Scientist: The target is Gar1, a protein of the H/ACA RNA-protein complex, from Thermoprotei. This sequence may be only one domain of it: MRRLGYFIHRSSTGKLVVKLVSPRPPKIGVRVLNSKGRVVGRVIDVIGPVRSPYAIIKPTLSGVKLREYEELYLK
The binder is an antibody Fv, heavy and light variable domains, and it starts as: VH: QVQLQESGPGLVKPSETLSLTCTVSGGSVSDRLWSWIRQPPGKGLEWIGYILRGRYAYYNPSLRSRVTISVDTSKNQFSLKLSSVTAADTAVYYCARRMSSFSVSSFAFDIWGQGTMVTVSS VL: DIQMTQSPSSLSASVGDRVTITCQASQDIDDFLNWYQQKPGKAPKLLIYDATTLQTGVPSRFSGSGSGTDFTFTISSLQPEDIATYYCQQLSESGITFGLGTKVDIK

Co-folded model of the target and the binder:
Amino acid sequence: MRRLGYFIHRSSTGKLVVKLVSPRPPKIGVRVLNSKGRVVGRVIDVIGPVRSPYAIIKPTLSGVKLREYEELYLK
Amino acid sequence: QVQLQESGPGLVKPSETLSLTCTVSGGSVSDRLWSWIRQPPGKGLEWIGYILRGRYAYYNPSLRSRVTISVDTSKNQFSLKLSSVTAADTAVYYCARRMSSFSVSSFAFDIWGQGTMVTVSS
Amino acid sequence: DIQMTQSPSSLSASVGDRVTITCQASQDIDDFLNWYQQKPGKAPKLLIYDATTLQTGVPSRFSGSGSGTDFTFTISSLQPEDIATYYCQQLSESGITFGLGTKVDIK
């Protein structure tokens, strides 16, 4: 698994806000995993400064509890 | 209110490059995900590619070798180039905006241009 | 690649009828499915996003349901102005794919 970034908080609409570890954003639609390899959602947007971007993740319908600053991954 | 308008030649010769421009009004081409989508006459919709925040382009794998999407921020435009065209590339070409990220955001395209017909013919 | 199967390819119904259109994905796509209406000579118009959420300004006779692989689009009472082709659309890691469309006509 490759490192995506760190979970910061949920948005007002329930999306996951993730600070990316790299300025190059992931592809829209890619699945995002927790450290146990479980899918927590998919990337739907990239926002923030060009050199310090954030990914917006639409969580899976079942939902997954995440801790602040929990590291998330791509396959 | 954001509006999109496609422009470019309606006729392109086989083997040449199809070149289209989408002019964005009421928003910034640098802020969003902008896409090209086409529809051959009497057929369904085919996604061509998108450009993310004016910098990162991603393409339909079936077209990737022939497609370039780029941005001109000074004109607030994004463009499509499709090389080595054939009659199979005859279609209505749409530009579209992805739905806003800081409302209830989705992968949906909520704003479309009116479309421009491009015919590939001698 | 995710395959989308949209059915039927066409249908005819009377004004006031309930119309149902389906899309099936070859893999689980959660609720990452949208529905569009396209009238002849016009660009597609977004009706429903995230499988079930009605876009602002869209009449309440339109609805969507489903998740995972099976999705349903419903017009509860068909109106003359609903003559159009309807498309589902998904996003996957391989890109964006539309269904082949369902042409809806009035008898």
Residues are counted straight along each chain. Where does the antibody sit?

Colleague: On a patch of strands and loops with three characters. The middle is greasy: target P25, I28, I44, V46 and V50. One side is basic, with target R42 and K58. Target D45 supplies an acid. In the starting model, heavy L33, Y50, L52 and F107 cover the greasy part, and heavy Y50 also hydrogen-bonds to the backbone of I28. Heavy R53 lies along V46 and I47 and hydrogen-bonds to the backbone of G48. Heavy R98 forms a salt bridge with D45. On the light chain, D31 and D50 pair with K58, while L91 rests on I28 and G29. All of this, structures and binding effects alike, is computational prediction; no experimental measurement was used.

Scientist: First step: the light-chain mutation L to M at position 91, in CDR-L3. Does it give better affinity for the target than the working design has?

Colleague: Yes, better predicted affinity, and M91 is carried forward. M91 still touches I28 but gives up G29 and a hydrogen bond from its own backbone to R42. Elsewhere, heavy L52 now reaches I28, and heavy S100 replaces S101 as the hydrogen-bonding partner of D45. Perhaps methionine's flexible, greasy chain settles more easily against I28.

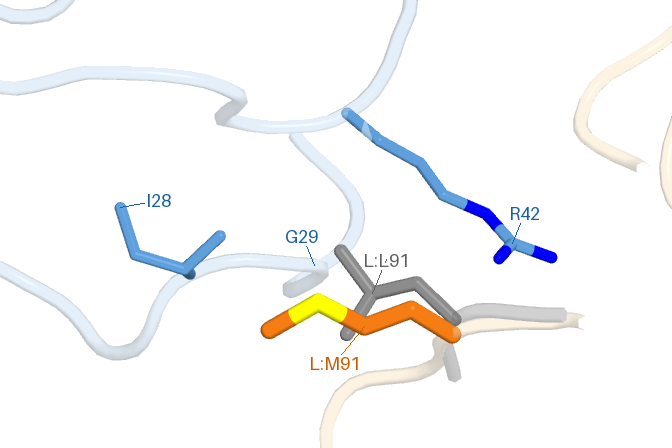
Light chain L to M at position 91, with target I28, G29 and R42; the old side chain is gray, the new one orange and the target blue. The close-ups each come from a single predicted structure, whose polar contacts are dashed; the text counts only contacts that most of the models share.

Scientist: Next, four mutations together: heavy S to G at position 30, L to F at 52 and F to L at 107, plus light M to F at 91. If the working design acquired them, which way would binding move?

Colleague: Probably nowhere; the prediction is flat, and the working design stays as it was. Heavy F52 keeps I28 and V46 but drops P25. Heavy L107 keeps I28 and I44 but leaves G29, R42 and V43. Light F91 stays on I28, and heavy position 30 touches nothing steadily either way. One greasy side chain replacing another may roughly preserve the contact, though the group hides any single effect.

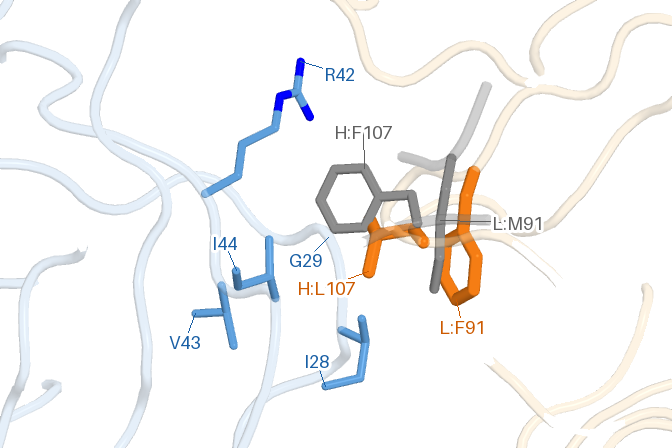
Heavy chain F to L at position 107 and light chain M to F at position 91, with target I28, G29, R42, V43 and I44.

Scientist: Now two light-chain mutations, D to L at position 30 and E to K at 93. Do they improve complementarity at the interface?

Colleague: No, predicted binding worsens by a large margin, so both are dropped. Before the change, D30 touches L61 and E93 lies against V30. Afterwards the model gives no pose reliable enough to read contacts from. One plausible factor is charge: K93 puts a positive group near the target's basic K27 and R31. The two mutations aren't separated, so neither can be blamed alone.

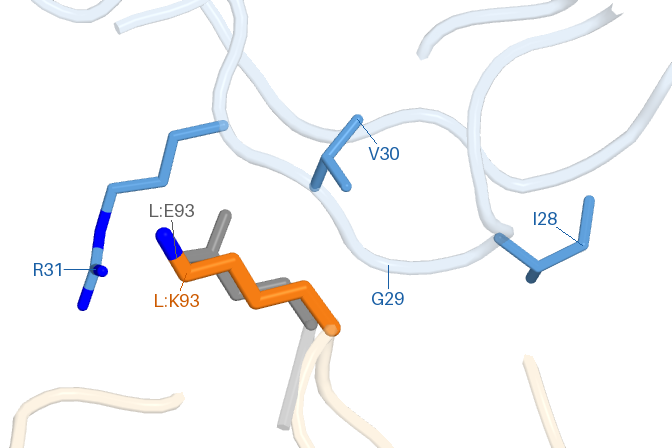
Light chain E to K at position 93, with target I28, G29, V30 and R31.

Scientist: This step has four heavy-chain mutations: L to Y at position 52, R to E at 53, Y to W at 58 and S to N at 100. In the computational model, do they tighten or loosen the complex?

Colleague: They loosen it, by a large predicted margin, and the working design is kept. Three of the originals sit in CDR-H2: L52 on P25, I28 and V46, R53 on V46, I47 and the G48 backbone, and Y58 on K27. S100, in CDR-H3, hydrogen-bonds to D45. Again no trustworthy pose comes back. Turning R53 into an acid reverses its charge close to D45, which may contribute, but four changes at once can't be untangled.

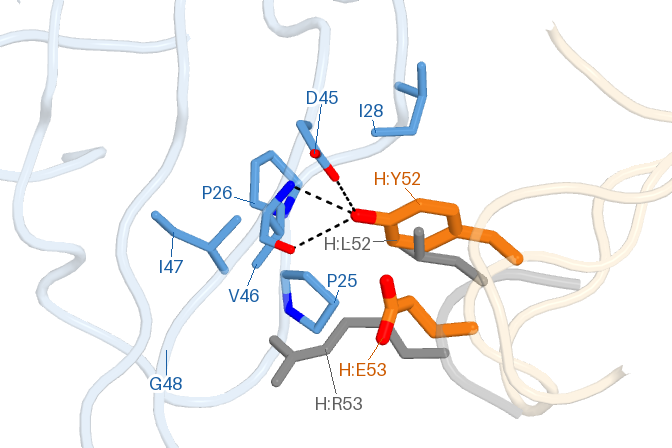
Heavy chain L to Y at position 52 and R to E at position 53, with target P25, P26, I28, D45, V46, I47 and G48.

Scientist: Take heavy F to L at position 107 by itself. Does it strengthen the hold on the target?

Colleague: No, predicted binding stays roughly where it was, and F107 remains for now. The phenylalanine spreads over I28, G29, R42, V43 and I44; the leucine keeps only I44. Meanwhile heavy Y58 gains a hydrogen bond to the backbone of P25. Leucine is smaller but still greasy, which may be enough for this spot.

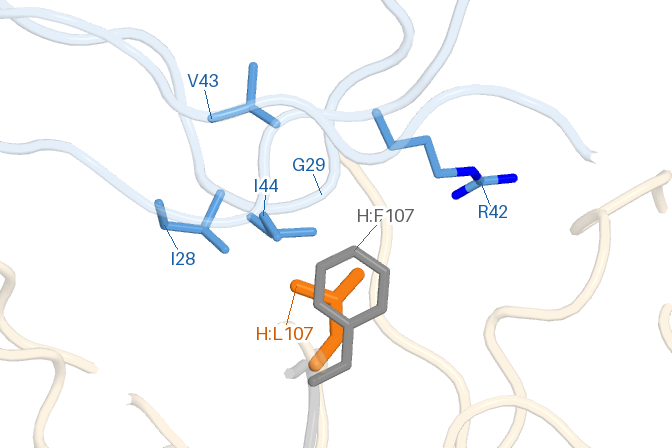
Heavy chain F to L at position 107, with target I28, G29, R42, V43 and I44.

Scientist: The same F to L at heavy position 107 returns, joined by heavy S to E at 103 and light F to I at 32 and T to S at 52. Does the group give better affinity than the working design?

Colleague: Yes, better affinity is predicted, and all four mutations are carried forward. Heavy L107 holds I28 and I44. Light I32 stays on K58 but leaves R42, and light D30 now forms a salt bridge with R42. Heavy E103 only grazes T13, as the serine did, and light position 52 has no steady contact. The smaller I32 may leave D30 freer to meet R42's opposite charge. The leucine alone was flat, so the gain probably needs at least one of its companions.

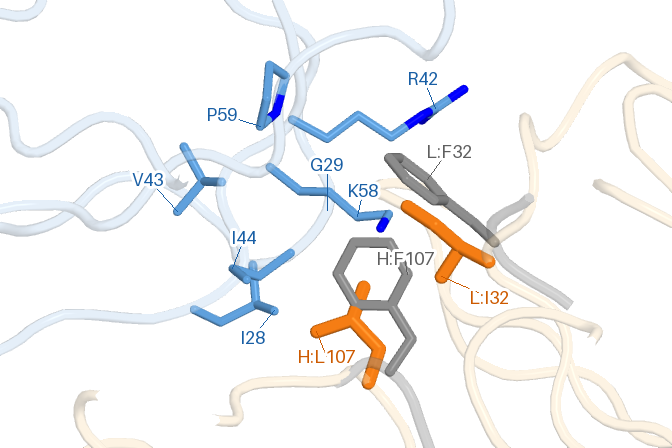
Heavy chain F to L at position 107 and light chain F to I at position 32, with target I28, G29, R42, V43, I44, K58 and P59.

Scientist: Suppose the working design acquires heavy W to Y at position 34 and light I to V at 96. Which direction would binding move?

Colleague: Upward, most likely, and both are carried forward. Neither residue makes steady contact with the target, before or after. The one new contact is a hydrogen bond from heavy S105 to D45. Any benefit is presumably indirect, through packing inside the antibody, but the contacts don't really explain it.

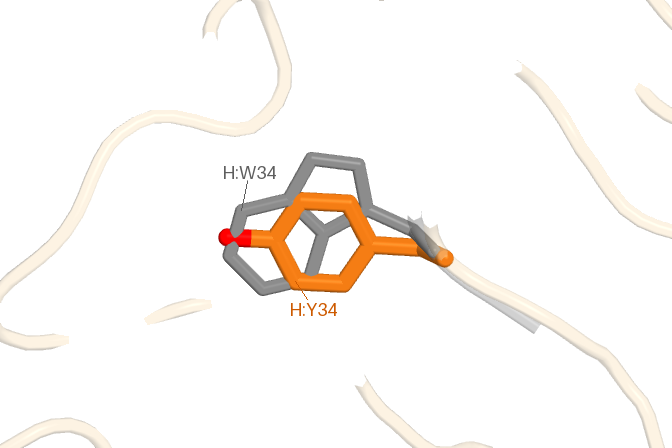
Heavy chain W to Y at position 34, with no target residue close enough to be drawn.

Scientist: Two more in the heavy chain: A to T at position 57 and S to G at 101. Is the fit to the target improved?

Colleague: No, predicted binding is unchanged, and neither is adopted. Neither original residue makes steady contact. T57 doesn't either, and G101 merely brushes D45. Heavy R98 adds contact with D45, and heavy E103 gains a hydrogen bond to S12, yet the prediction doesn't move. Edits at positions this far from the target's surface may simply matter little.

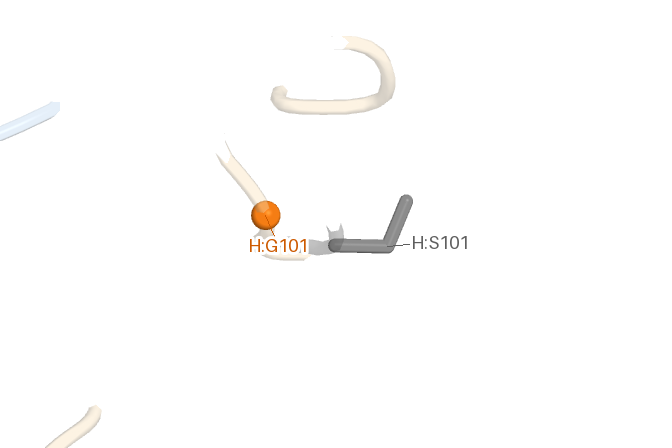
Heavy chain S to G at position 101, with no target residue close enough to be drawn.

Scientist: Here's a bulkier set: heavy L to I at position 52, R to F at 53 and R to Y at 55, with light I to W at 32. Tighter or looser in the model?

Colleague: Much looser, by prediction, so the working design stands. F53 gathers greasy contacts with V46, I47, V50 and P53, but loses R53's hydrogen bonds to the backbones of I47 and G48. I52 leaves V46, and Y55 leaves V50. Light W32 spreads over G29, R42, I44 and K58, while light D50 loses its salt bridge with K58 and D30 and D31 lose L61. More surface from big rings apparently doesn't repay the lost polar contacts, though the blame can't be divided.

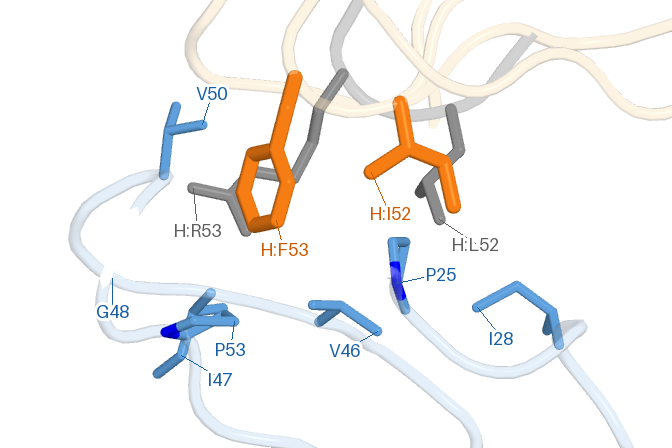
Heavy chain R to F at position 53 and L to I at position 52, with target P25, I28, V46, I47, G48, V50 and P53.

Scientist: Next come heavy R to G at position 53, Y to N at 56 and S to T at 105, with light I to E at 32. Does this strengthen the grip?

Colleague: No, predicted binding gets much weaker, and none is kept. The whole pose shifts. G53 has no side chain and makes no steady contact, N56 keeps P25 but loses R24, and T105 trades its D45 hydrogen bond for contact with K58. Light E32 does form salt bridges with R42 and K58, as its charge would suggest. Those new pairings evidently don't offset the rest of the group.

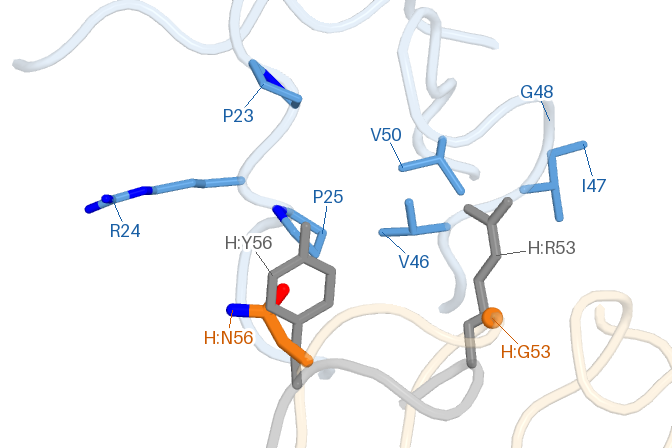
Heavy chain R to G at position 53 and Y to N at position 56, with target P23, R24, P25, V46, I47, G48 and V50.

Scientist: Heavy S to G at position 101 again, this time alone. Better affinity than the working design?

Colleague: No, about equal predicted affinity, and the serine stays. It has no steady contact to lose, and the glycine only brushes D45. As before, R98 adds contact with D45 and E103 hydrogen-bonds to S12. A side chain that does little at the interface is probably cheap to remove.

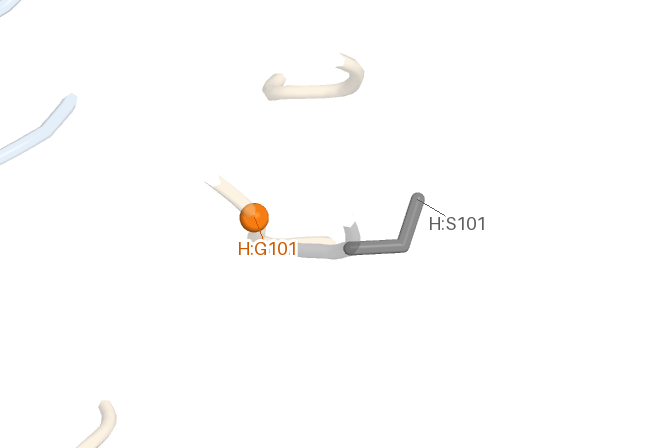
Heavy chain S to G at position 101, with no target residue close enough to be drawn.

Scientist: What if the working design acquires heavy L to I at position 107? Which way does binding go?

Colleague: Downward, most likely, so L107 stays. The isoleucine moves from I44 to I28. Around it, heavy L52 loses P25, Y56 loses R24, and S101 replaces S100 at D45. R53 gains a hydrogen bond to the backbone of V46, without rescuing the prediction. The two side chains are equally greasy and differ in where they branch, so shape is the likely issue.

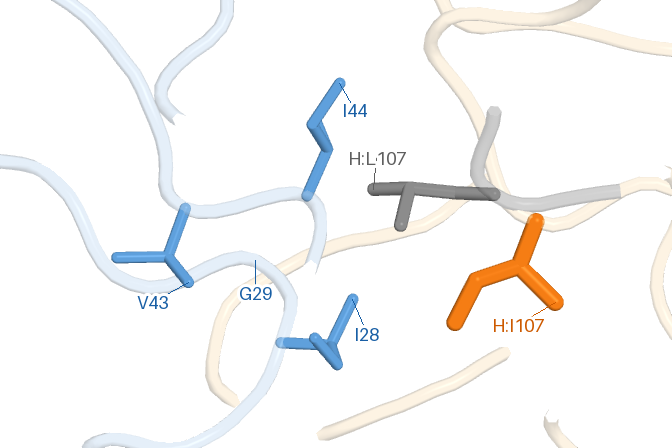
Heavy chain L to I at position 107, with target I28, G29, V43 and I44.

Scientist: A single change at heavy position 53, R to I. Does it improve complementarity?

Colleague: No, predicted binding worsens, and by a lot; R53 is retained. The isoleucine only grazes V46, and the hydrogen bonds to the backbones of I47 and G48 vanish. Heavy L52 also loses P25, and light D30 loses L61. Isoleucine is shorter and has no polar group, so it can't replace what arginine does here.

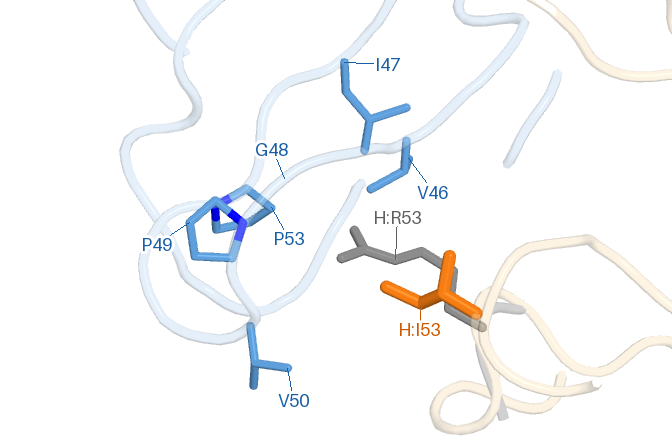
Heavy chain R to I at position 53, with target V46, I47, G48, P49, V50 and P53.

Scientist: And heavy R to W at position 53 with R to E at 55: do they tighten or loosen the modelled complex?

Colleague: They loosen it, and neither is adopted. W53 rests on P25 and V46 but makes none of the arginine's backbone hydrogen bonds. E55 no longer touches V50, and heavy Y50 loses its packing against I28. The tryptophan has the size but seemingly not the polar reach; how much E55 adds is unknown.

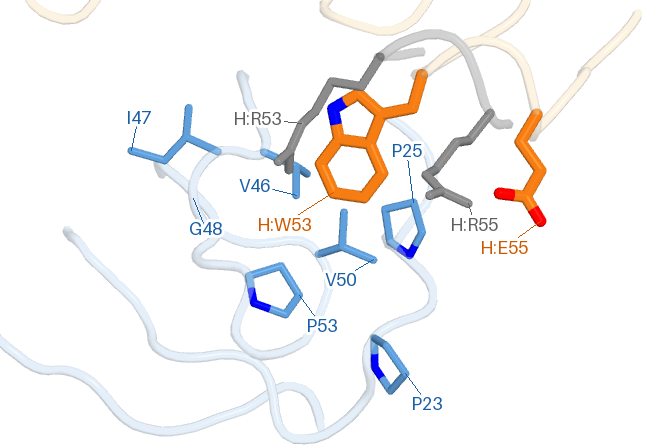
Heavy chain R to W at position 53 and R to E at position 55, with target P23, P25, V46, I47, G48, V50 and P53.

Scientist: Now heavy Y to L at position 50 with light S to L at 92. Do they strengthen the hold on the target?

Colleague: No, the predicted hold is far weaker, and the working design is unchanged. Y50 both covers I28 and hydrogen-bonds to its backbone; L50 does neither steadily. Light L92 gains G29 and R42, but light M91 loses I28 and D30 loses L61. Leucine has no hydroxyl to replace the tyrosine's hydrogen bond, a likely part of the loss, though L92 came along too.

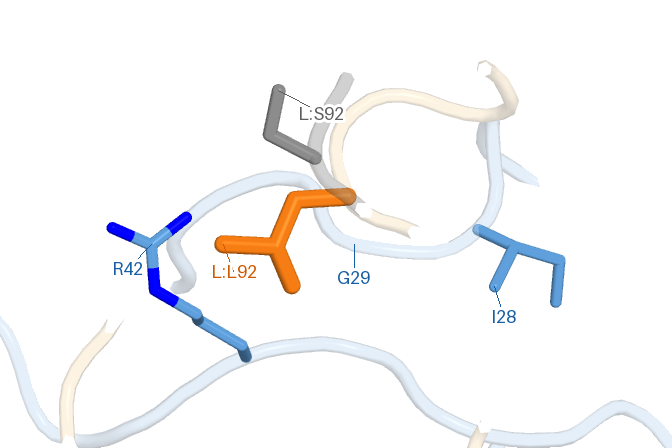
Light chain S to L at position 92, with target I28, G29 and R42.

Scientist: Heavy Y to I at position 58, alone. Better affinity?

Colleague: No, about equal by prediction, and Y58 stays. Both side chains rest on K27. Heavy S105 loses its hydrogen bond to D45, without a visible penalty. The contact with K27 seems not to need an aromatic ring.

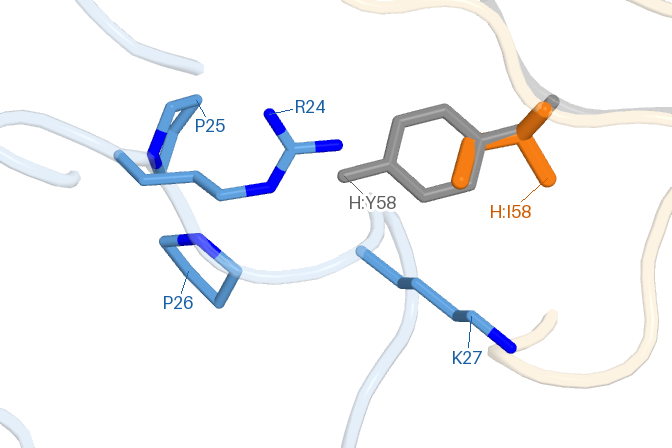
Heavy chain Y to I at position 58, with target R24, P25, P26 and K27.

Scientist: Another group: heavy D to Y at position 31 and L to F at 52, with light M to L at 91 and V to A at 96. Where would binding move?

Colleague: Downward, most likely, so none is adopted. Heavy F52 keeps P25, I28 and V46. Light L91 only skims I28 and G29, a weaker contact than M91 makes. Heavy R53 loses I47, and S105 loses D45. Heavy 31 and light 96 make no steady contact in either form. The poorer cover over I28 may matter, but nothing here isolates it.

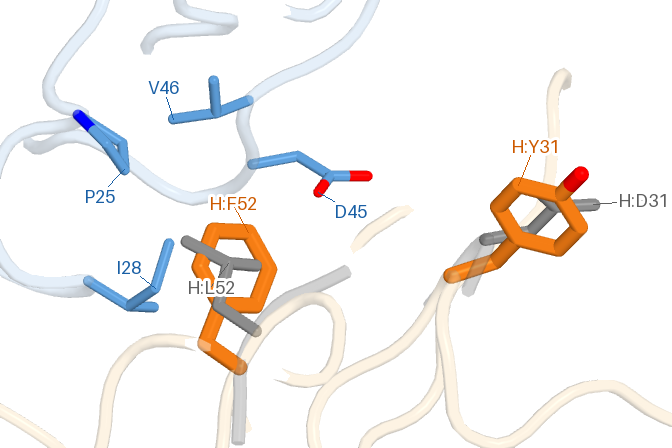
Heavy chain L to F at position 52 and D to Y at position 31, with target P25, I28, D45 and V46.

Scientist: So which design comes out best overall?

Colleague: The working design as it stood after W34Y in the heavy chain and I96V in the light. It also carries heavy E103 and L107 and light I32, S52 and M91, and its predicted binding is far better than the start's. Its sequence is: VH: QVQLQESGPGLVKPSETLSLTCTVSGGSVSDRLYSWIRQPPGKGLEWIGYILRGRYAYYNPSLRSRVTISVDTSKNQFSLKLSSVTAADTAVYYCARRMSSFEVSSLAFDIWGQGTMVTVSS VL: DIQMTQSPSSLSASVGDRVTITCQASQDIDDILNWYQQKPGKAPKLLIYDASTLQTGVPSRFSGSGSGTDFTFTISSLQPEDIATYYCQQMSESGVTFGLGTKVDIK

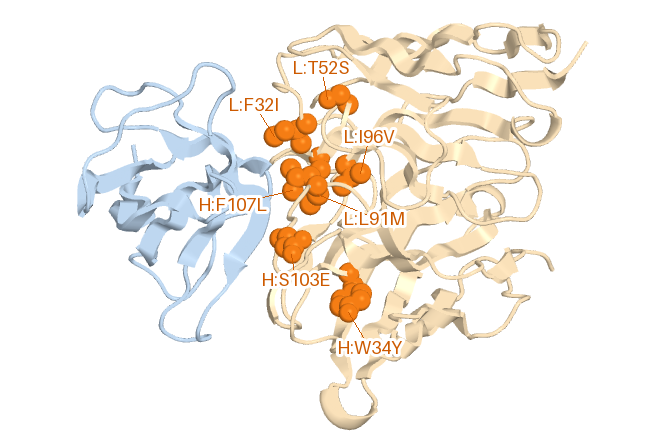
The whole final complex, target pale blue and binder pale orange, with the side chains that differ from the start as orange spheres.

Scientist: What does this target want from a binder?

Colleague: The predictions favor a greasy center with polar anchors around it. Heavy 53 is the clearest case: arginine, long and able to hydrogen-bond to the backbone at I47 and G48. Isoleucine alone is predicted to cost a lot there, and E, F, G and W all came in losing groups. Heavy 50 favors tyrosine over I28, with the caveat that its only replacement was tested alongside another mutation.

For the greasy center, heavy 107 accepts leucine or phenylalanine but not isoleucine, and light 91 favors methionine over leucine. Leucine serves well at heavy 52; phenylalanine there gave one flat group and one losing one.

Charge should complement the target: light-chain acids D31 and D50 face K58, and heavy R98 faces D45. These three were never varied, so their importance is inferred from contacts. Avoid swapping R53 for a greasy or acidic residue, and be wary of a positive charge at light 93. Extra contacts or salt bridges aren't enough if they disturb those anchors. Heavy 58 and 101 look tolerant, so they offer room for change.